# Editing a minibinder against a bacterial XRE family regulator

The target is a bacterial XRE family transcriptional regulator: MPRRFIDWEKTGRALELLRGDNLNLRRYVCHELNCENGNCSGDCSTCTYDMDNRISRSELGSVFHVSENVVANWEHGITPVGLDDLLFYCEIAQVALEDIIVYR

The starting binder is: SRMEELLRERGLELVSFVVVPVGPGTYIYDAEAKRDKKYVDVAAHVVNGEIVGVRVEYYSEEPFTEEELREMVREAVEAIEEYIREEAQ

In silico complex, binder last:
């Protein structure tokens, strides 16, 4: 089997799409943000956080304890996302790693 | 690749194609395509095999006319639609 190399530009784009549109990730980020401020009832039908809103880079960065610039660098392929962060990302988004990694 | 062929039939060159799961039966099909130095990135929101929304980004070193942009977006969306149709068969 030939050795495969990760295409970090395309993999970063996949991460950007997850941040924008993955519903499990939105739910996780919503709970983290609302629980920190004490306003989460646990009932999403009454929640003021709009689940149709896309997660900002800043919001995602808060969950991963990195700056929005670090998130932007991951998404543009400037800095490869670390393995621990990638695995956690996949866990909270409920996607398989192989669905996100793009190879050259 | 098949998306490359579908885009080429429509006068576009494939730059990037990714498909990501975003919920139950829900995927984003993201195709970036170019013609000369003009680029469109079409992210199709697909639910159970049907496009329910599209987000478009575009960029180039030269100005897009509105007509040219509309044409490139239409061609990219049609390629994604055909790709999805073929997957269902």
């Amino acid at each position: 089997m030939p050795r495969r190399f990760i295409d970090w530009e395309k993999t970063g784009r996949a991460l950007e799409l997850l941040r924008g549109d993955n519903l499990n990730l939105r739910r996780y980020v919503c709970h983290e943000l609302n629980c920190e401020n004490g306003n989460c009832s646990g009932d999403c039908s009454t929640c003021t956080y709009d689940m149709d809103n896309r997660i900002s880079r800043s919001e995602l960065g808060s969950v991963f304890h990195v700056s929005e610039n670090v998130v932007a660098n991951w998404e543009h392929g400037i800095t490869p996302v670390g393995l621990d962060d990638l695995l956690f990302y996949c866990e909270i988004a409920q996607v398989a790693l192989e669905d996100i990694i793009v190879y050259r | 690749s098949r998306m490359e062929e579908l885009l080429r039939e429509r006068g576009l060159e494939l730059v990037s194609f990714v498909v990501v799961p975003v919920g139950p039966g829900t995927y984003i099909y993201d195709a970036e395509a170019k013609r000369d130095k003009k680029y469109v990135d079409v992210a199709a929101h697909v639910v159970n095999g049907e496009i329910v929304g599209v987000r478009v980004e575009y960029y180039s070193e030269e100005p897009f006319t509105e007509e040219e942009l509309r044409e490139m977006v239409r061609e990219a969306v049609e390629a994604i639609e055909e790709y999805i149709r073929e997957e269902a068969q």

All structures and effects described here are computed predictions, judged at the binding interface, rather than measurements.

Trial 1. V15P+H45V+E75L scores above the starting design and becomes the template, the design that receives the next edits. Binder V15, in a loop, only grazes target K10, whereas P15 makes a backbone hydrogen bond to it. Proline may hold the loop in a suitable shape. Positions 45 and 75 have no steady target contact before or after, but their share in the gain cannot be separated out.

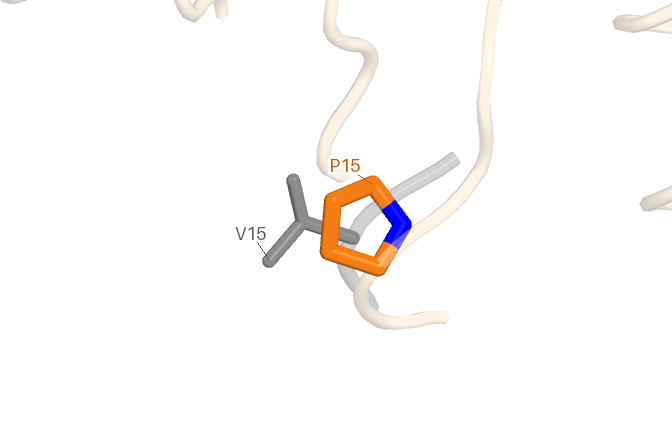
V15P, with no target residue close enough to draw; close-ups show old side chains in gray, new ones in orange and target residues in blue. Each close-up shows one of several predicted models, with close polar atoms joined by dashes; the description keeps to bonds found in a majority of the models.

Trial 2. V18A+D30S is predicted to be very damaging. In the template, binder V18 packs against target K10, while binder D30 forms a salt bridge with target R13 and lies against L17. The variant has no reliable pose. Alanine offers less nonpolar surface and serine has no charge, so either loss could be responsible.

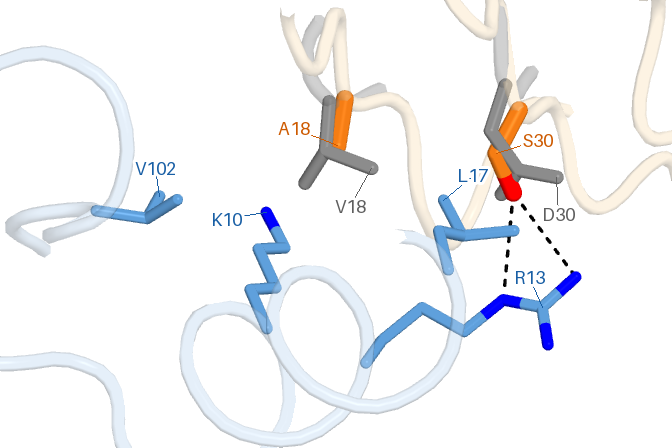
D30S and V18A, with target K10, R13, L17 and V102.

Trial 3. V22G+D41E+R55I ranks far worse. Binder V22 rests on target D21 and N22 and shares a backbone hydrogen bond with L23. Binder D41 and R55 form salt bridges with target R13 and D21, respectively. Glycine loosens a strand, glutamate moves the acid outward and isoleucine removes a charge, which together may explain why the binder is no longer placed with confidence.

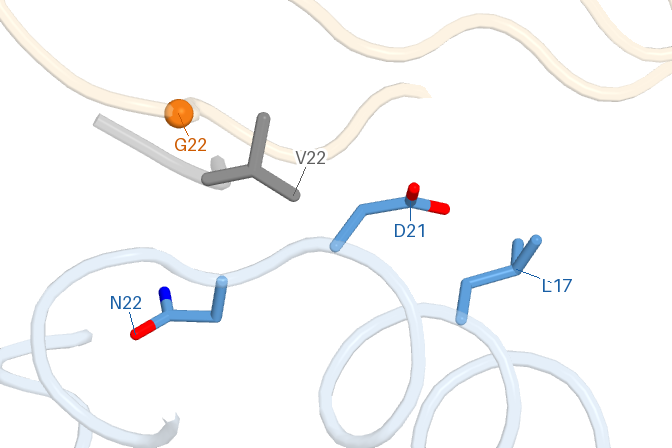
V22G laid onto the earlier design's pose, with target L17, D21 and N22.

Trial 4. V22L+D41N is expected to hurt badly. Binder L22 still packs on target D21 but loses valine's contact with N22 and the backbone bond to L23. Neutral N41 only brushes target R13, where aspartate made a salt bridge. Binder P15 and P21 also lose their hydrogen bonds, and new packing by V18 and R55 does not compensate. Leucine, which branches farther from the backbone than valine, may fit this strand poorly.

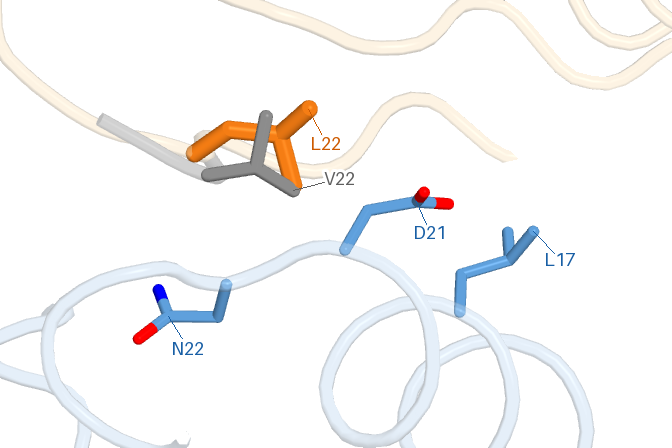
V22L, with target L17, D21 and N22.

Trial 5. S16G+V22E+Y27S scores below the template. The pose shifts, and binder E22 packs on target L23 and hydrogen bonds to its backbone, replacing valine's contacts. An acid may be unwelcome so near target D21. Binder G16 skims target R13 and L17 instead of K10, and position 27 makes no lasting contact. Binder E4 gains a salt bridge with target K10, while P15 and V18 lose their hold on that lysine.

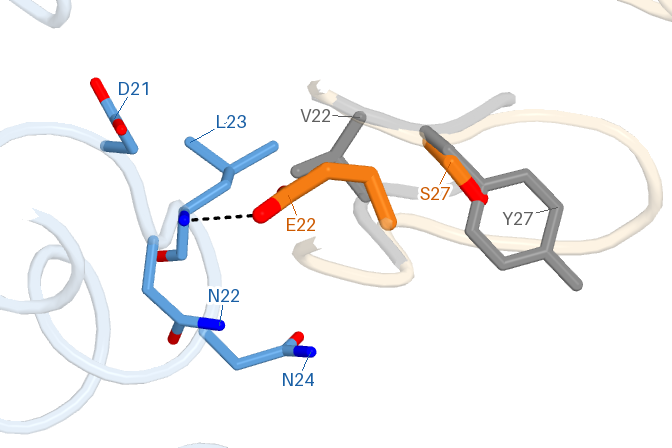
V22E and Y27S, with the old binder laid onto the new pose and target D21, N22, L23 and N24 drawn.

Trial 6. P21A+I28V ranks worse. Binder P21 packs against target V95 and D99 and makes a backbone hydrogen bond to N22, whereas alanine has only glancing contact with L18, N22 and V95. Binder V28 keeps isoleucine's contacts with target L17 and D21. The missing proline ring is thus the likelier cause, although the edits are not tested apart.

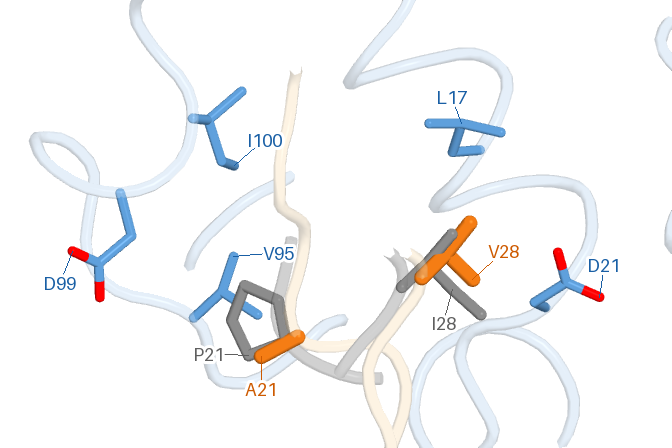
P21A and I28V, with target L17, D21, V95, D99 and I100.

Trial 7. V19S+M72Q is predicted to be advantageous and becomes the template. Binder position 19 hardly reaches target D99 with either side chain, and position 72, in the second helix, has no steady contact. The differences appear elsewhere: binder E4 forms a salt bridge with target K10, V18 packs on R13 and V20 on L18, while P15 loses its hydrogen bond. A small adjustment in how the binder sits may explain the gain.

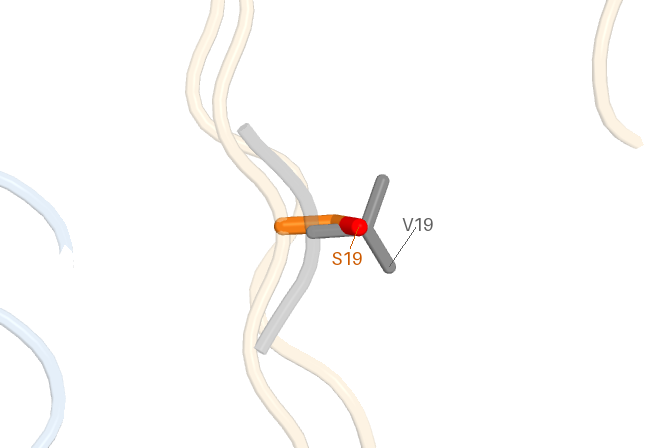
V19S, with no target residue close enough to draw.

Trial 8. G25N+T26A+F64M is expected to hurt. Binder positions 25 and 64 lie in loops and 26 in the second strand, and none touches the target consistently before or after. The contacts do not explain this result.

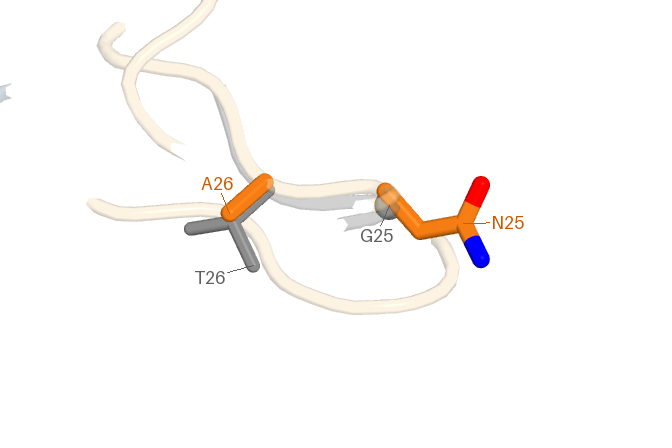
G25N and T26A, with no target residue close enough to draw.

Trial 9. I28A+K34A scores far below the template. Binder I28 packs on target L17 and D21, while K34, on the same strand, has no steady contact. No dependable pose emerges for the variant. It is tempting to blame the smaller side chain at 28, but a paired edit cannot establish that.

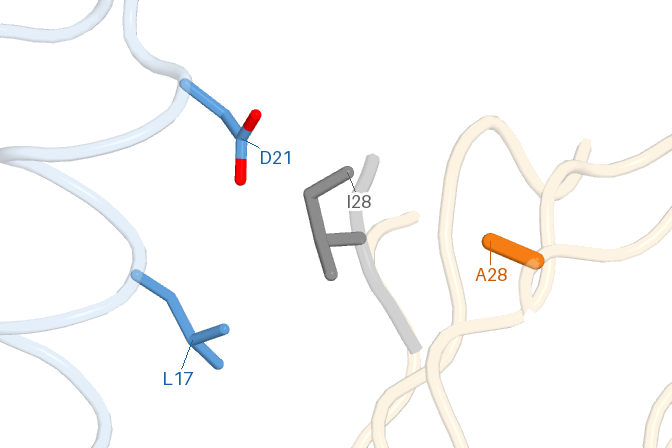
I28A laid onto the earlier design's pose, with target L17 and D21.

Trial 10. T26A+I28A+K37D is predicted to be tolerated, ranking about level with the template, which stays unchanged. Binder A28 still packs on target L17 and D21, so alanine there cannot by itself explain trial 9. Positions 26 and 37 remain out of steady contact. Target R13 trades its salt bridge with binder D41 for hydrogen bonds with S16 and the backbone of D30, apparently an even exchange.

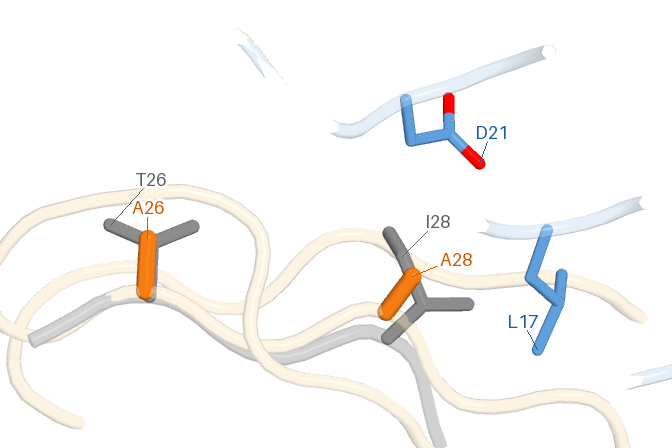
I28A and T26A, with target L17 and D21.

Trial 11. S19V+V22E is predicted to be severely damaging. The binder's position on the target becomes uncertain. S19V merely restores a residue that earlier templates accommodated at the fringe of target D99, so suspicion falls on V22E. As in trial 5, it puts a negative charge where valine packs against the acidic target D21.

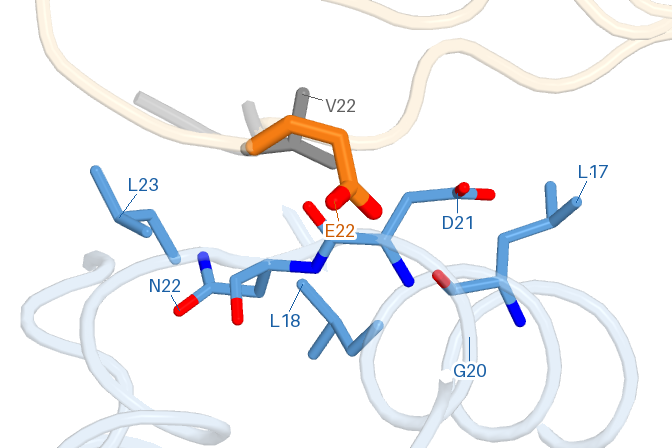
V22E laid onto the earlier design's pose, with target L17, L18, G20, D21, N22 and L23.

Trial 12. V22Y+I28G+D30I ranks much worse. These binder positions cover target R13, L17 and the stretch from D21 to L23, and the variant yields no trustworthy pose. Tyrosine may crowd valine's site, glycine leaves no side chain to meet L17, and isoleucine cannot pair with the charge of R13. Any of these could matter.

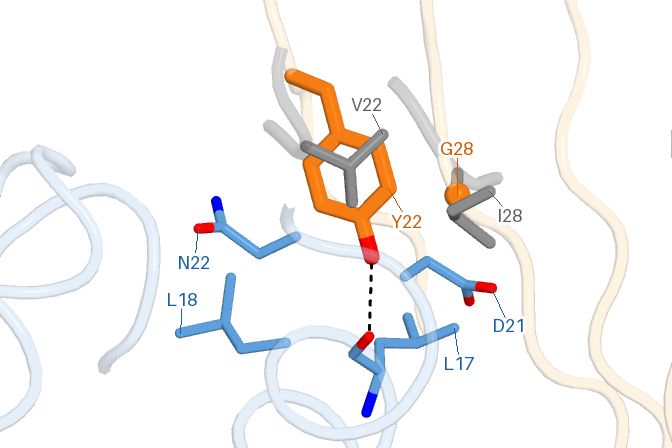
V22Y and I28G, with target L17, L18, D21 and N22.

Trial 13. E4D+S19H+P21R is expected to hurt greatly. The prediction does not settle on a binding arrangement. Aspartate shortens the binder side chain that reaches target K10, and histidine adds bulk near target D99. Arginine might seem a good partner for D99, but it replaces the compact proline ring that also packs on nonpolar target V95.

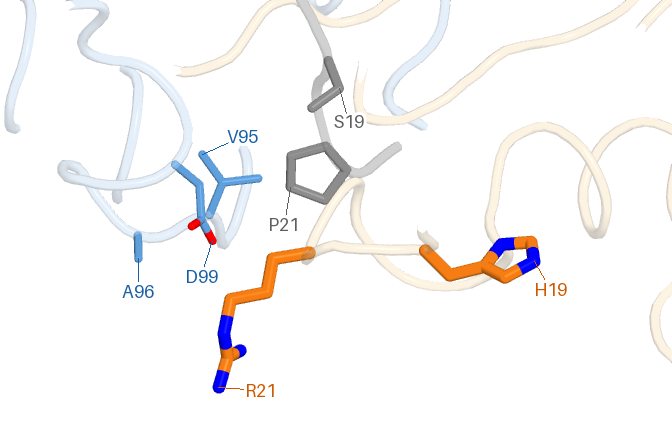
P21R and S19H, with target V95, A96 and D99.

Trial 14. G25N+T26A+I28A scores above the template and takes its place. Binder A28 keeps its contacts with target L17 and D21, and V45, introduced in trial 1, now packs on D21 too. Target R13 again gives up binder D41 and gains hydrogen bonds with S16 and the D30 backbone. The smaller residue at 28 may let the sheet settle differently. However, N25 and A26 make no steady contact, and each of these edits has appeared in a variant that did not improve, so the credit belongs to the combination.

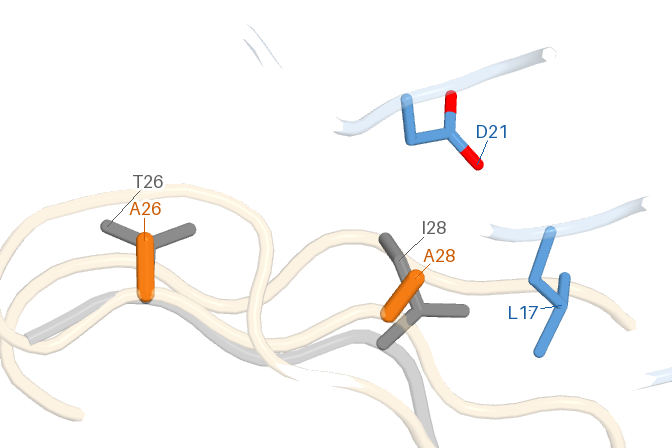
I28A and T26A, with target L17 and D21.

Trial 15. P21Y+E32R ranks far worse. The template's P21 fits against target N22, V95 and D99, and its E32 lightly touches target R13. The variant cannot be positioned reliably. Tyrosine may not reproduce proline's fit, and arginine at 32 brings a positive charge near another, which could repel it.

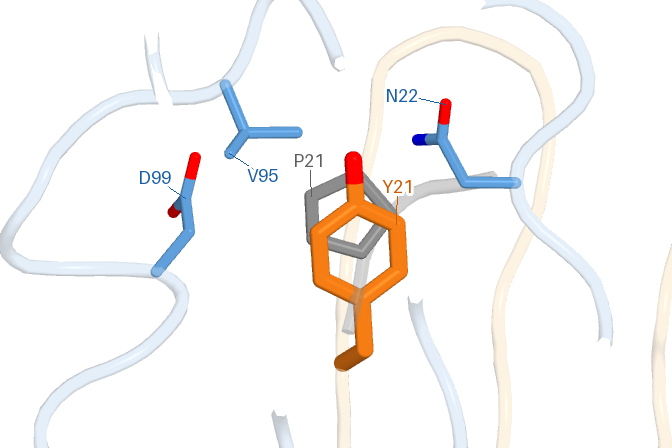
P21Y laid onto the earlier design's pose, with target N22, V95 and D99.

Trial 16. F17K+A28P+V45E is predicted to be highly damaging. No convincing pose remains, and each edit offers a possible reason. Lysine replaces a binder phenylalanine that grazes the positive target residues K10 and R13. Proline removes a backbone hydrogen bond donor from the strand facing target L17. Glutamate at 45 puts an acid beside target D21.

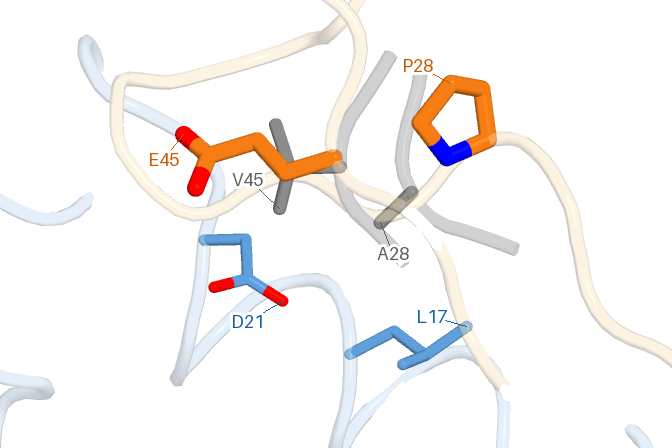
A28P and V45E laid onto the earlier design's pose, with target L17 and D21.

Trial 17. P21A+V22T+R55L scores far below the template. The modelled pose is too uncertain to give new contacts. Alanine removes the binder's ring against target V95, and threonine keeps valine's shape but adds polarity beside target D21 and N22. Leucine at 55 removes a like charge near target R54, but also the ability to form a salt bridge with D21.

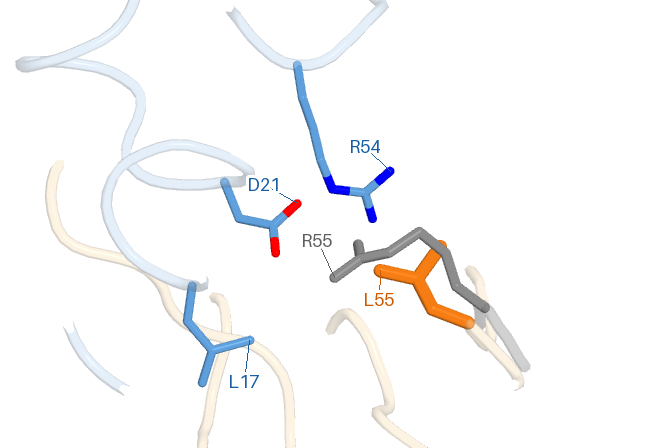
R55L laid onto the earlier design's pose, with target L17, D21 and R54.

Trial 18. E4F+R55M is expected to hurt substantially. Both binder positions lose their salt bridges: F4 has no steady contact in place of the bridge to target K10, and M55 leaves target D21 and only brushes R54. Binder S16 and D30 each lose a hydrogen bond to target R13, and A28 comes away from L17. P15 regains its bond to K10, but neither that nor removing the charge near R54 appears to repay these losses.

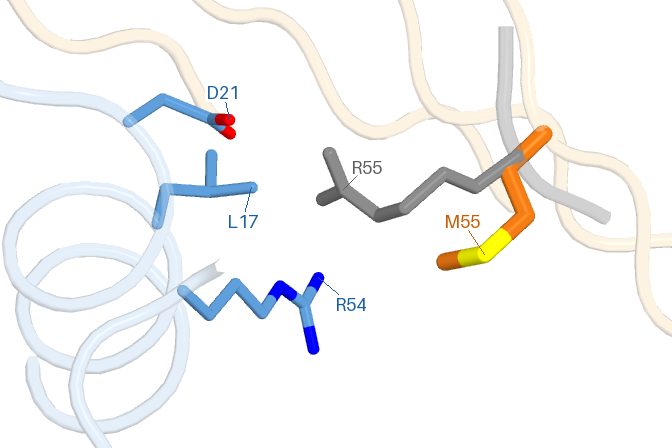
R55M, with target L17, D21 and R54.

The best design is the template from trial 14, carrying V15P+V19S+G25N+T26A+I28A+H45V+M72Q+E75L. It ranks far better than the start, and its interface is predicted with confidence. Its sequence is: SRMEELLRERGLELPSFVSVPVGPNAYAYDAEAKRDKKYVDVAAVVVNGEIVGVRVEYYSEEPFTEEELREQVRLAVEAIEEYIREEAQ

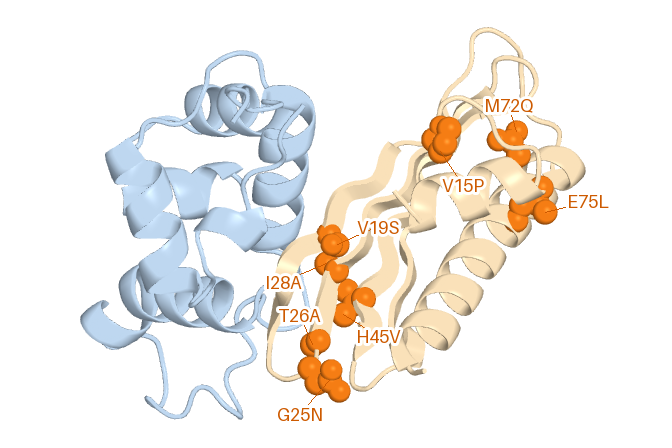
The whole final complex, with the target in pale blue, the binder in pale orange and side chains that differ from the start as orange spheres.

For this target, the predictions favor a binder sheet that lays compact nonpolar side chains across the helical surface around target L17. Binder V18 meets target K10 and R13, V20 covers A14, L17 and L18, and A28 and V45 close in on D21. Bulk is not required at 28, where alanine keeps isoleucine's packing partners. Binder P21 and V22 secure the end of the first strand, packing around target D21, N22, V95 and D99 and making backbone hydrogen bonds to N22 and L23. Every variant that replaces either ranks worse, though always alongside other edits.

Around this packing, the predictions favor complementary charges: binder E4 for target K10, D30 for R13, and R55 for D21, even with target R54 nearby. Binder S16 adds a small polar partner for R13, while the salt bridge from D41 appears dispensable once those other bonds form. They argue against neutralizing the three remaining salt bridges, placing acids near target D21 or bases near K10 and R13, and putting glycine or proline at binder position 28. Because the gains come from combined edits, many without direct target contact, those edits are best kept together.